# Mutational analysis of a minibinder against a UspA domain-containing protein

The starting design is a 66-residue minibinder that lies across a helix, a loop and a strand of its target, a UspA domain-containing protein from Nitrospirota. All structures and outcomes here are computed, with no binding measurements behind them.

Target sequence: MSTEQTVCPLNRHVLIAVDGSENSDRAVAYMVCMLGNVSGVQVTLLNIISIPPEDYFHTPEEESKWIEEHEHASIAAVRRHTEQLVAGGIPVASIAPVIRQGRFRSIAETILDELRKSGAGTIVVGRRGISRKEEFIYGSTSSKLLHAIKASAAMWVVE

Starting design: VRFFGKFENLPGLFVEMMIIARQNGEEYDSSNYASQKEYLKKELGVDTDEELDAALQEEVKKELAQ

This is the structural model for those sequences.
């Protein structure tokens, strides 16, 4: 018998995809507002470093410097969001930072891969951009995620 | 074993989280960084999960002794 019958959510594992922007700050704040007092919440805090194609760089040294700078920025962003979660009532032991670095064909596909690996029942993403300068996430990533998730997880898109 | 800039890399972040967990009466364990183990081993230059776990705990011990 493989049928699972739960009220909602299926589990208390939340995957939050963040990029260090104010939009990501709002996504984390919303999750904390809704789940900060819920016992048993586990959070995977995902940040993705998408390395440009090799021909974007003039030298291998330029690529290495780009990667190092973005790794530092990603760690700083993840630390900040972790602090936000802890301040909101999520135990630090319930938070798992995950940094994915590579040349990815799609940000959405990478988020889906991590969702499947973690088994999270809820994914939270920020909708870009009051300024709309980051429009690649706006609409395209959310739409791909919504279409691909089906019934395996709930999705929160935070403005 | 390298903890560049005191918590400016991923191993350092996990050390910081382990310290905070202990201060709160919690335990931050290998299940919390399981998905990052290959990255962490490469960053720290260790070959096994046991070496990784030990390296992180040794750094926690050093930080708490300060």
């Amino acid at each position: 018998m493989s049928t699972e019958q739960t009220v909602c959510p299926l589990n208390r594992h939340v995957l939050i995809a963040v990029d260090g922007s104010e939009n990501s700050d709002r996504a984390v704040a919303y999750m904390v507002c809704m789940l900060g007092n819920v016992s048993g919440v586990q959070v995977t805090l995902l940040n993705i470093i998408s390395i440009p194609p090799e021909d974007y760089f003039h030298t291998p040294e330029e690529e290495s410097k780009w990667i190092e700078e973005h790794e530092h920025a990603s760690i700083a962003a993840v630390r900040r969001h972790t602090e936000q979660l802890v301040a909101g009532g999520i135990p630090v032991a319930s938070i798992a930072p995950v940094i994915r670095q590579g040349r990815f064909r799609s940000i959405a596909e990478t988020i889906l891969d991590e969702l499947r690996k973690s088994g999270a029942g809820t994914i939270v993403v920020g909708r870009r951009g009051i300024s709309r300068k980051e429009e690649f996430i706006y609409g395209s990533t959310s739409s791909k995620l919504l279409h691909a998730i089906k019934a395996s997880a709930a999705m929160w898109v935070v403005e | 074993v390298r903890f560049f800039g005191k918590f400016e890399n991923l191993p350092g972040l996990f050390v910081e989280m382990m310290i905070i967990a202990r201060q709160n009466g919690e335990e931050y364990d290998s299940s919390n960084y399981a998905s990052q183990k290959e990255y962490l081993k490469k960053e720290l230059g260790v070959d096994t999960d046991e070496e990784l776990d030990a390296a992180l705990q040794e750094e926690v011990k050093k930080e708490l002794a300060q």

In the binder's first helix, Leu10, Leu13, Phe14, Met17 and Ile20 cover a largely nonpolar target surface that includes Ile75, Val92, Ile95 and Pro97, while Glu16 forms a salt bridge with target Arg79. Binder residues Glu26 and Tyr28, in a loop, and Asn32 and Gln36, in the second helix, hydrogen-bond to the target backbone at Ala93, Ile95 and Ile99. Each round mutates the binder and compares it with the parent sequence, the best design up to that point.

## Round 1: A21E and N32M

Ala21, in the first helix, grazes target Val92, and Asn32 hydrogen-bonds to the backbone of target Ala93. The double mutant comes out far behind in the prediction and is dropped. It has no reliable pose. A charge beside a nonpolar patch or the loss of a hydrogen bond could be responsible, but this round cannot separate them.

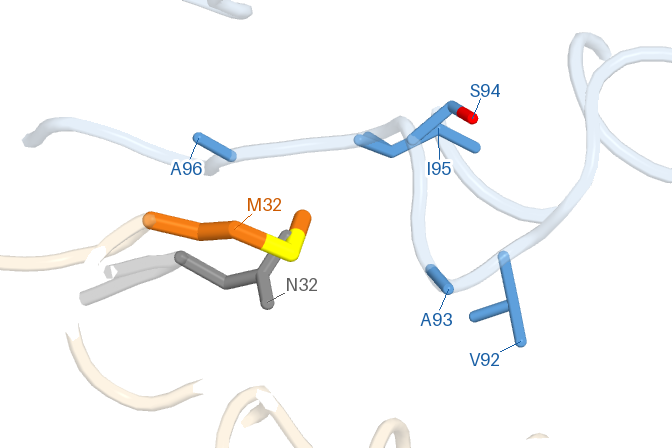
N32M overlaid on the parent pose near target Val92 to Ala96, with the old side chain gray, the new one orange and target residues blue. Throughout, dashed lines are the polar contacts of just the one model drawn; a bond that most other predictions lack is treated as absent in the text.

## Round 2: D47S

Asp47 lies in a binder loop and has no persistent contact with the target. The mutation is predicted to be harmless but brings no gain, so the parent sequence stands. Ser47 also stays clear of the target, which probably explains the indifference.

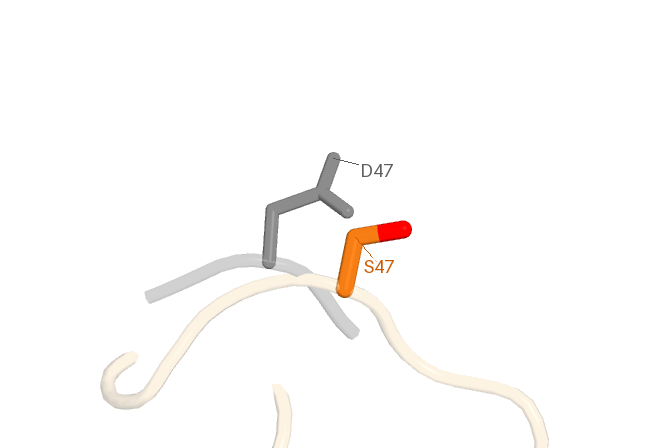
D47S, with no target residue near enough to draw.

## Round 3: L10M

Leu10, in the first helix, rests against target Ile75. The variant comes out about level in the prediction and is not retained. Met10 reaches target Pro97 and Ile99 as well as Ile75. Either hydrophobic side chain seems to serve, and touching more residues does not by itself improve the design.

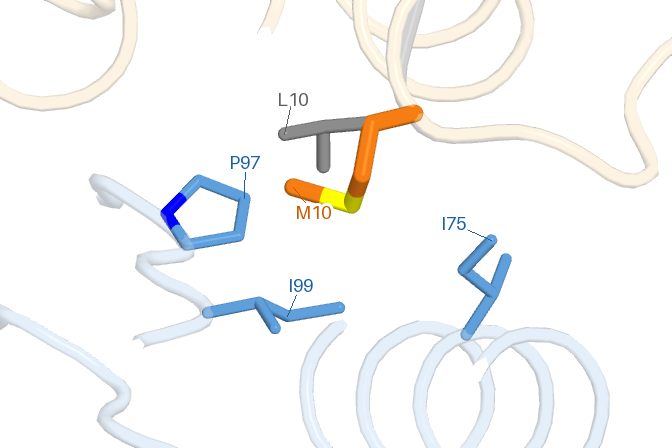
L10M with target Ile75, Pro97 and Ile99.

## Round 4: F7L and N24D

Phe7, in a loop, makes a backbone hydrogen bond to target Arg79, and Asn24, in the first helix, brushes target Val92. This variant is superior by the score and becomes the parent sequence. Leu7 keeps the hydrogen bond, while Asp24 has no lasting target contact. Elsewhere, binder Leu10 leaves Ile75 and Glu26 loses its hydrogen bond to Ala93. These contacts do not explain the gain, and neither mutation can be credited alone.

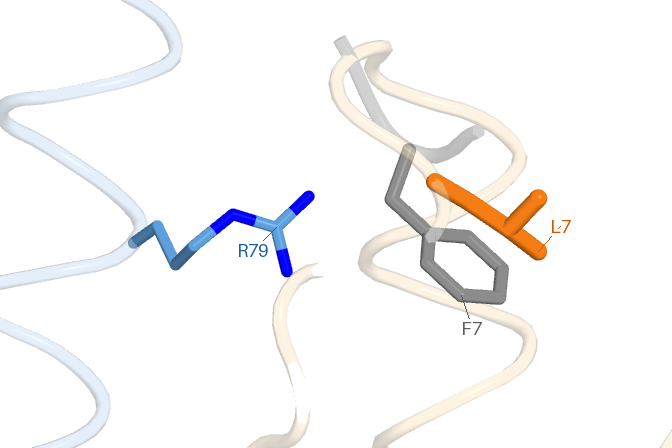
F7L with target Arg79.

## Round 5: S35E

Ser35, in the second helix, only just reaches target Val98. The mutation is predicted to be very harmful and is discarded. No dependable placement of the binder emerges. A longer, charged side chain may fit poorly so close to the target strand.

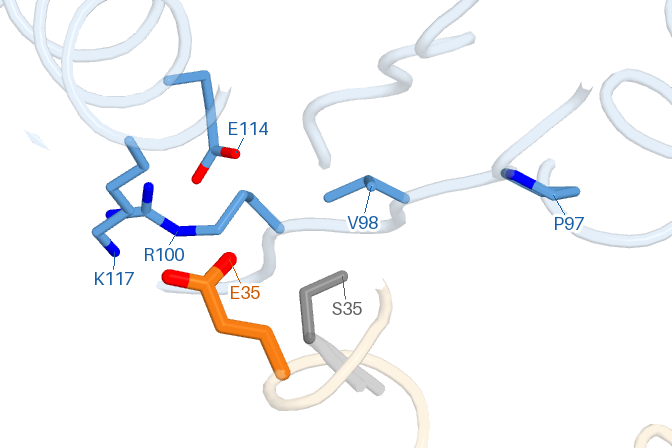
S35E overlaid on the parent pose, with target Pro97, Val98, Arg100, Glu114 and Lys117.

## Round 6: E26W and Q36M

Glu26 lies against target Ala93, while Gln36 packs on target Val98 and hydrogen-bonds to the backbone of Ile99. The variant is far inferior by the score, and the parent sequence is kept. Its pose is uncertain. Methionine cannot reproduce the hydrogen bonding of a glutamine amide, and tryptophan adds bulk to the loop, so either could be at fault.

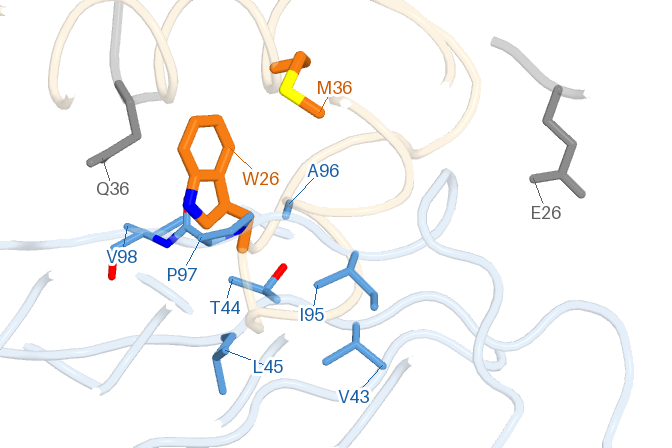
Q36M and E26W overlaid on the parent pose, with target Val43 to Leu45 and Ile95 to Val98.

## Round 7: G12A

Gly12, in the first helix, makes marginal contact with target Arg79. The variant comes out behind in the prediction and is set aside. Ala12 has no stable target contact, and binder Leu7 loses its hydrogen bond to Arg79, although Tyr39 now packs on target Ile99. Alanine usually favors a helix, but here its methyl group may shift the neighboring binder loop.

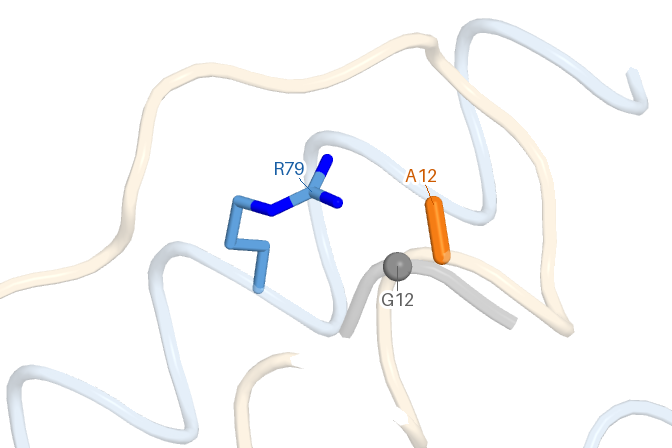
G12A with target Arg79.

## Round 8: E16W and M17L

Glu16 forms the salt bridge with target Arg79, and Met17 nestles among target Val92, Ile95 and Pro97. The pair is predicted to be strongly harmful and is not carried forward. The complex cannot be modelled with confidence. Tryptophan removes the negative charge and branched leucine reshapes a central contact, but their effects are confounded.

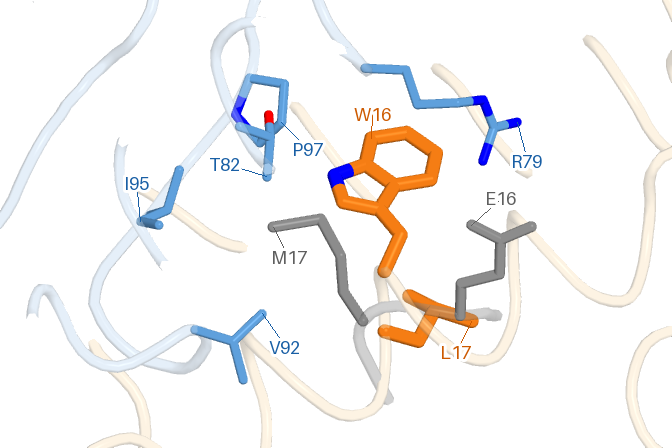
M17L and E16W overlaid on the parent pose, with target Arg79, Thr82, Val92, Ile95 and Pro97.

## Round 9: E16D

Glu16, the partner of target Arg79, is shortened by one methylene group with its charge preserved. The variant is markedly inferior by the score and is dropped. No convincing pose is found. Charge alone appears insufficient, perhaps because aspartate cannot reach the arginine from this place on the helix.

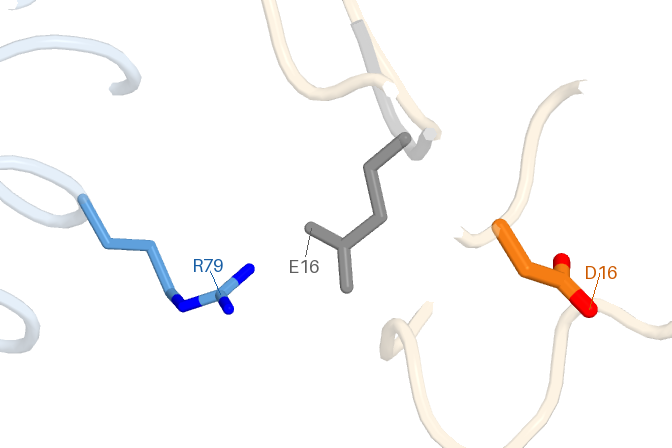
E16D overlaid on the parent pose, with target Arg79.

## Round 10: E16W

Tryptophan again replaces the Glu16 that pairs with target Arg79, this time with Met17 intact. The variant falls far behind in the prediction, leaving the parent sequence in place. It too lacks a reliable pose. E16W is therefore sufficient for a loss like that of round 8, and the effect of M17L remains unknown. Together with round 9, this suggests that position 16 needs both the charge and the reach of glutamate.

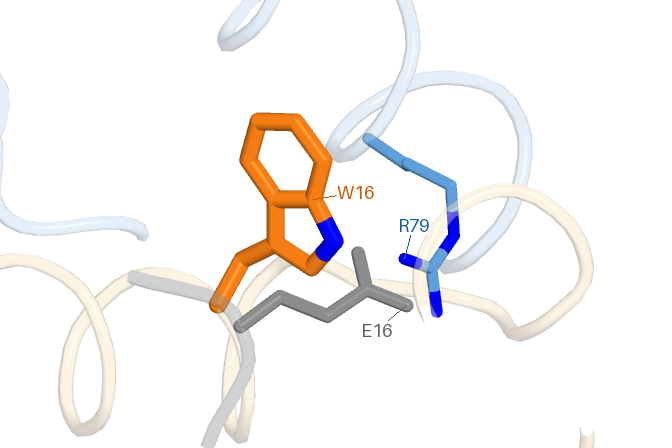
E16W overlaid on the parent pose, with target Arg79.

## Round 11: S35V

Ser35, in light contact with target Val98, is exchanged for a nonpolar residue. The mutation is predicted to be severely harmful and is discarded. The binder's placement is again unresolved. Since glutamate and valine both fare badly, the position may need serine's small size or its hydroxyl group.

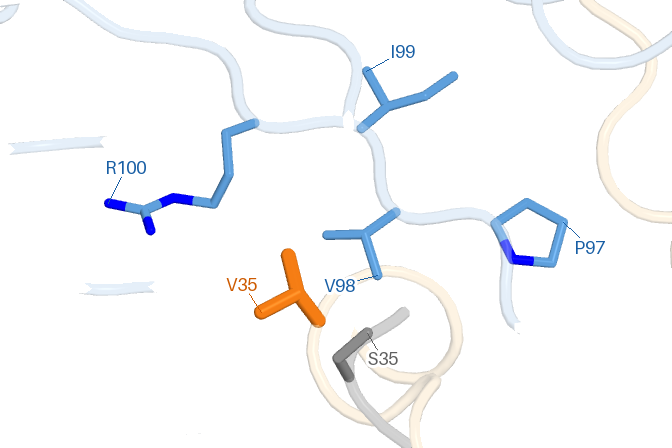
S35V overlaid on the parent pose, with target Pro97 to Arg100.

## Round 12: F3V

In the parent sequence, Phe3 extends from the N-terminal loop onto Thr82, Glu83 and Val86 of the target helix. The variant is inferior by the score and is not kept. Val3 makes no sustained target contact, although binder Leu10 returns to Ile75. Valine is probably too short to cover the surface that the aromatic ring spans.

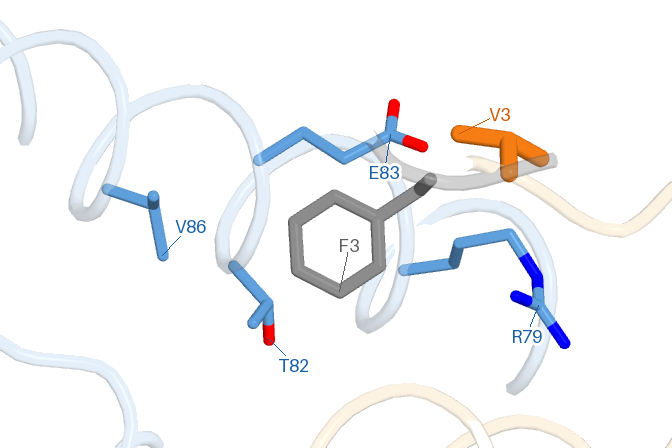
F3V with target Arg79, Thr82, Glu83 and Val86.

## Round 13: N32M

Asn32, which hydrogen-bonds to the backbone of target Ala93, is now mutated alone. The change is predicted to be helpful, and the variant becomes the parent sequence. Met32 lies along target Ser94, Ile95 and Ala96, and binder Leu10 regains Ile75. Packing by a flexible nonpolar chain appears to outweigh the lost hydrogen bond. This points to A21E as the likely problem in round 1, though that round lacked F7L and N24D.

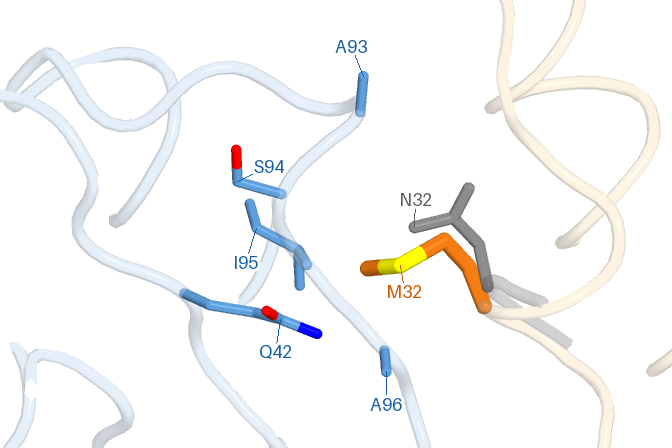
N32M with target Gln42 and Ala93 to Ala96.

## Round 14: M32W

Met32 packs along target Ser94, Ile95 and Ala96. With tryptophan in its place, the design comes out far behind in the prediction, so methionine stays. The variant has no trustworthy pose. A large, rigid indole may not fit where a slender chain can lie against the strand.

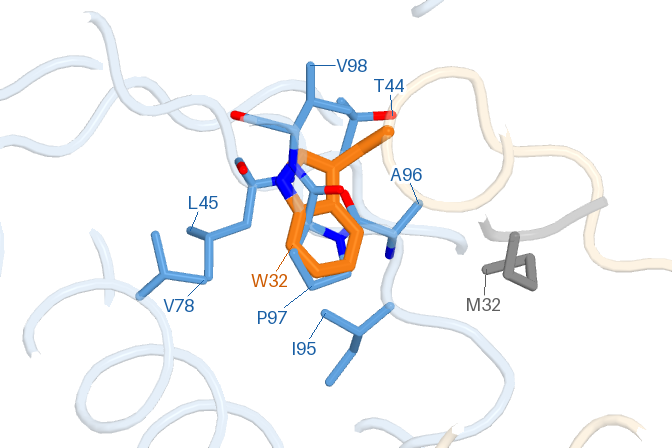
M32W overlaid on the parent pose, with target Thr44, Leu45, Val78 and Ile95 to Val98.

## Round 15: Y28F

Tyr28 packs on target Val92 and Ala93 and hydrogen-bonds to the backbone of Ile95. Removing its hydroxyl is predicted to be very harmful, and tyrosine is retained. Phe28 touches only Ala93, which binder Met32 now contacts too. The hydroxyl probably anchors the ring, since the Val92 contact disappears along with the hydrogen bond.

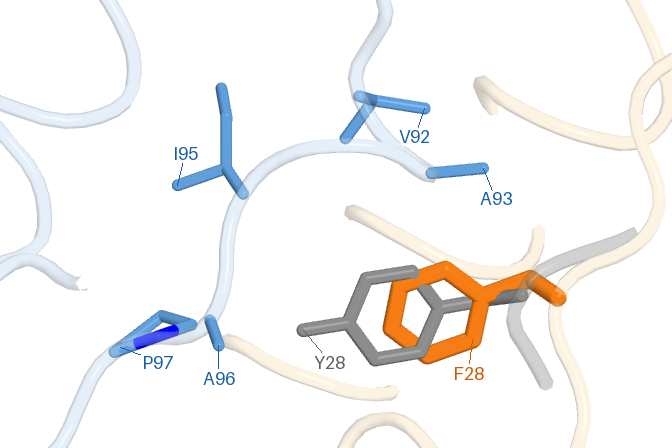
Y28F with target Val92, Ala93 and Ile95 to Pro97.

## Round 16: G5E and M32F

Gly5, in the N-terminal loop, skims target Arg79, and Met32 covers target Ser94 to Ala96. The double mutant is far inferior by the score and is dropped. No well-defined pose results. An ill-fitting ring at position 32 would agree with round 14, but losing a flexible glycine could also be the cause.

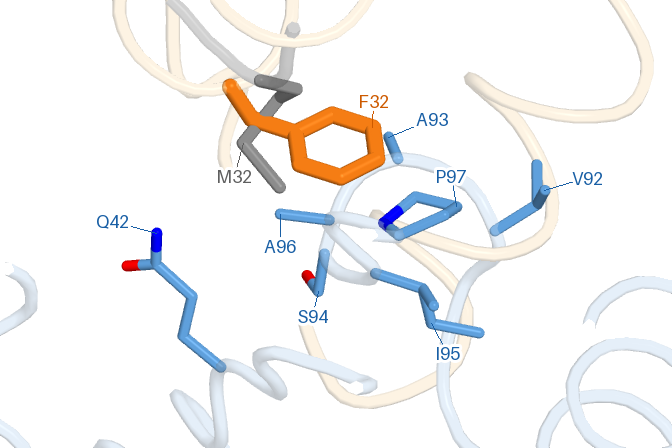
M32F overlaid on the parent pose, with target Gln42 and Val92 to Pro97.

## The final design and what the target favors

The best design is that of round 13, carrying F7L, N24D and N32M. It comes out far ahead of the start in the prediction, with a confidently modelled interface.

Final design: VRFFGKLENLPGLFVEMMIIARQDGEEYDSSMYASQKEYLKKELGVDTDEELDAALQEEVKKELAQ

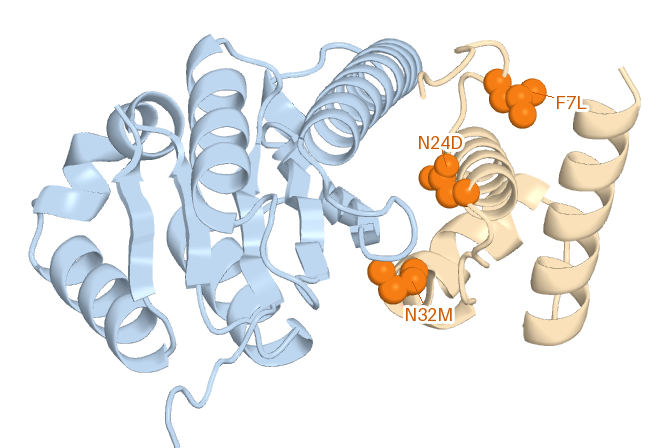
The final complex, with the target pale blue, the binder pale orange and side chains that differ from the start as orange spheres.

Against the target helix, the predictions favor a glutamate at binder position 16 to pair with Arg79, supported by the backbone hydrogen bond from Leu7. They also favor a large side chain such as Phe3 over target Thr82 and Glu83. Leucine and methionine serve about equally at position 10, facing Ile75. Binder Leu13, Phe14, Met17 and Ile20 cover the nonpolar patch around Val92, Ile95 and Pro97, and Tyr39 hydrogen-bonds to target Glu71, though none of these is tested singly.

Along the target loop and strand, the predictions favor a tyrosine at position 28 that bonds to the Ile95 backbone and a flexible methionine at position 32 over Ser94 to Ala96. Binder Gln36 keeps its hydrogen bond to the Ile99 backbone.

The changes to avoid, according to the predictions, are shortening or neutralizing Glu16, removing the Tyr28 hydroxyl, shrinking Phe3, placing tryptophan (and possibly other rings) at position 32, and enlarging Gly12 or Ser35, which appear to matter despite their faint contact with the target.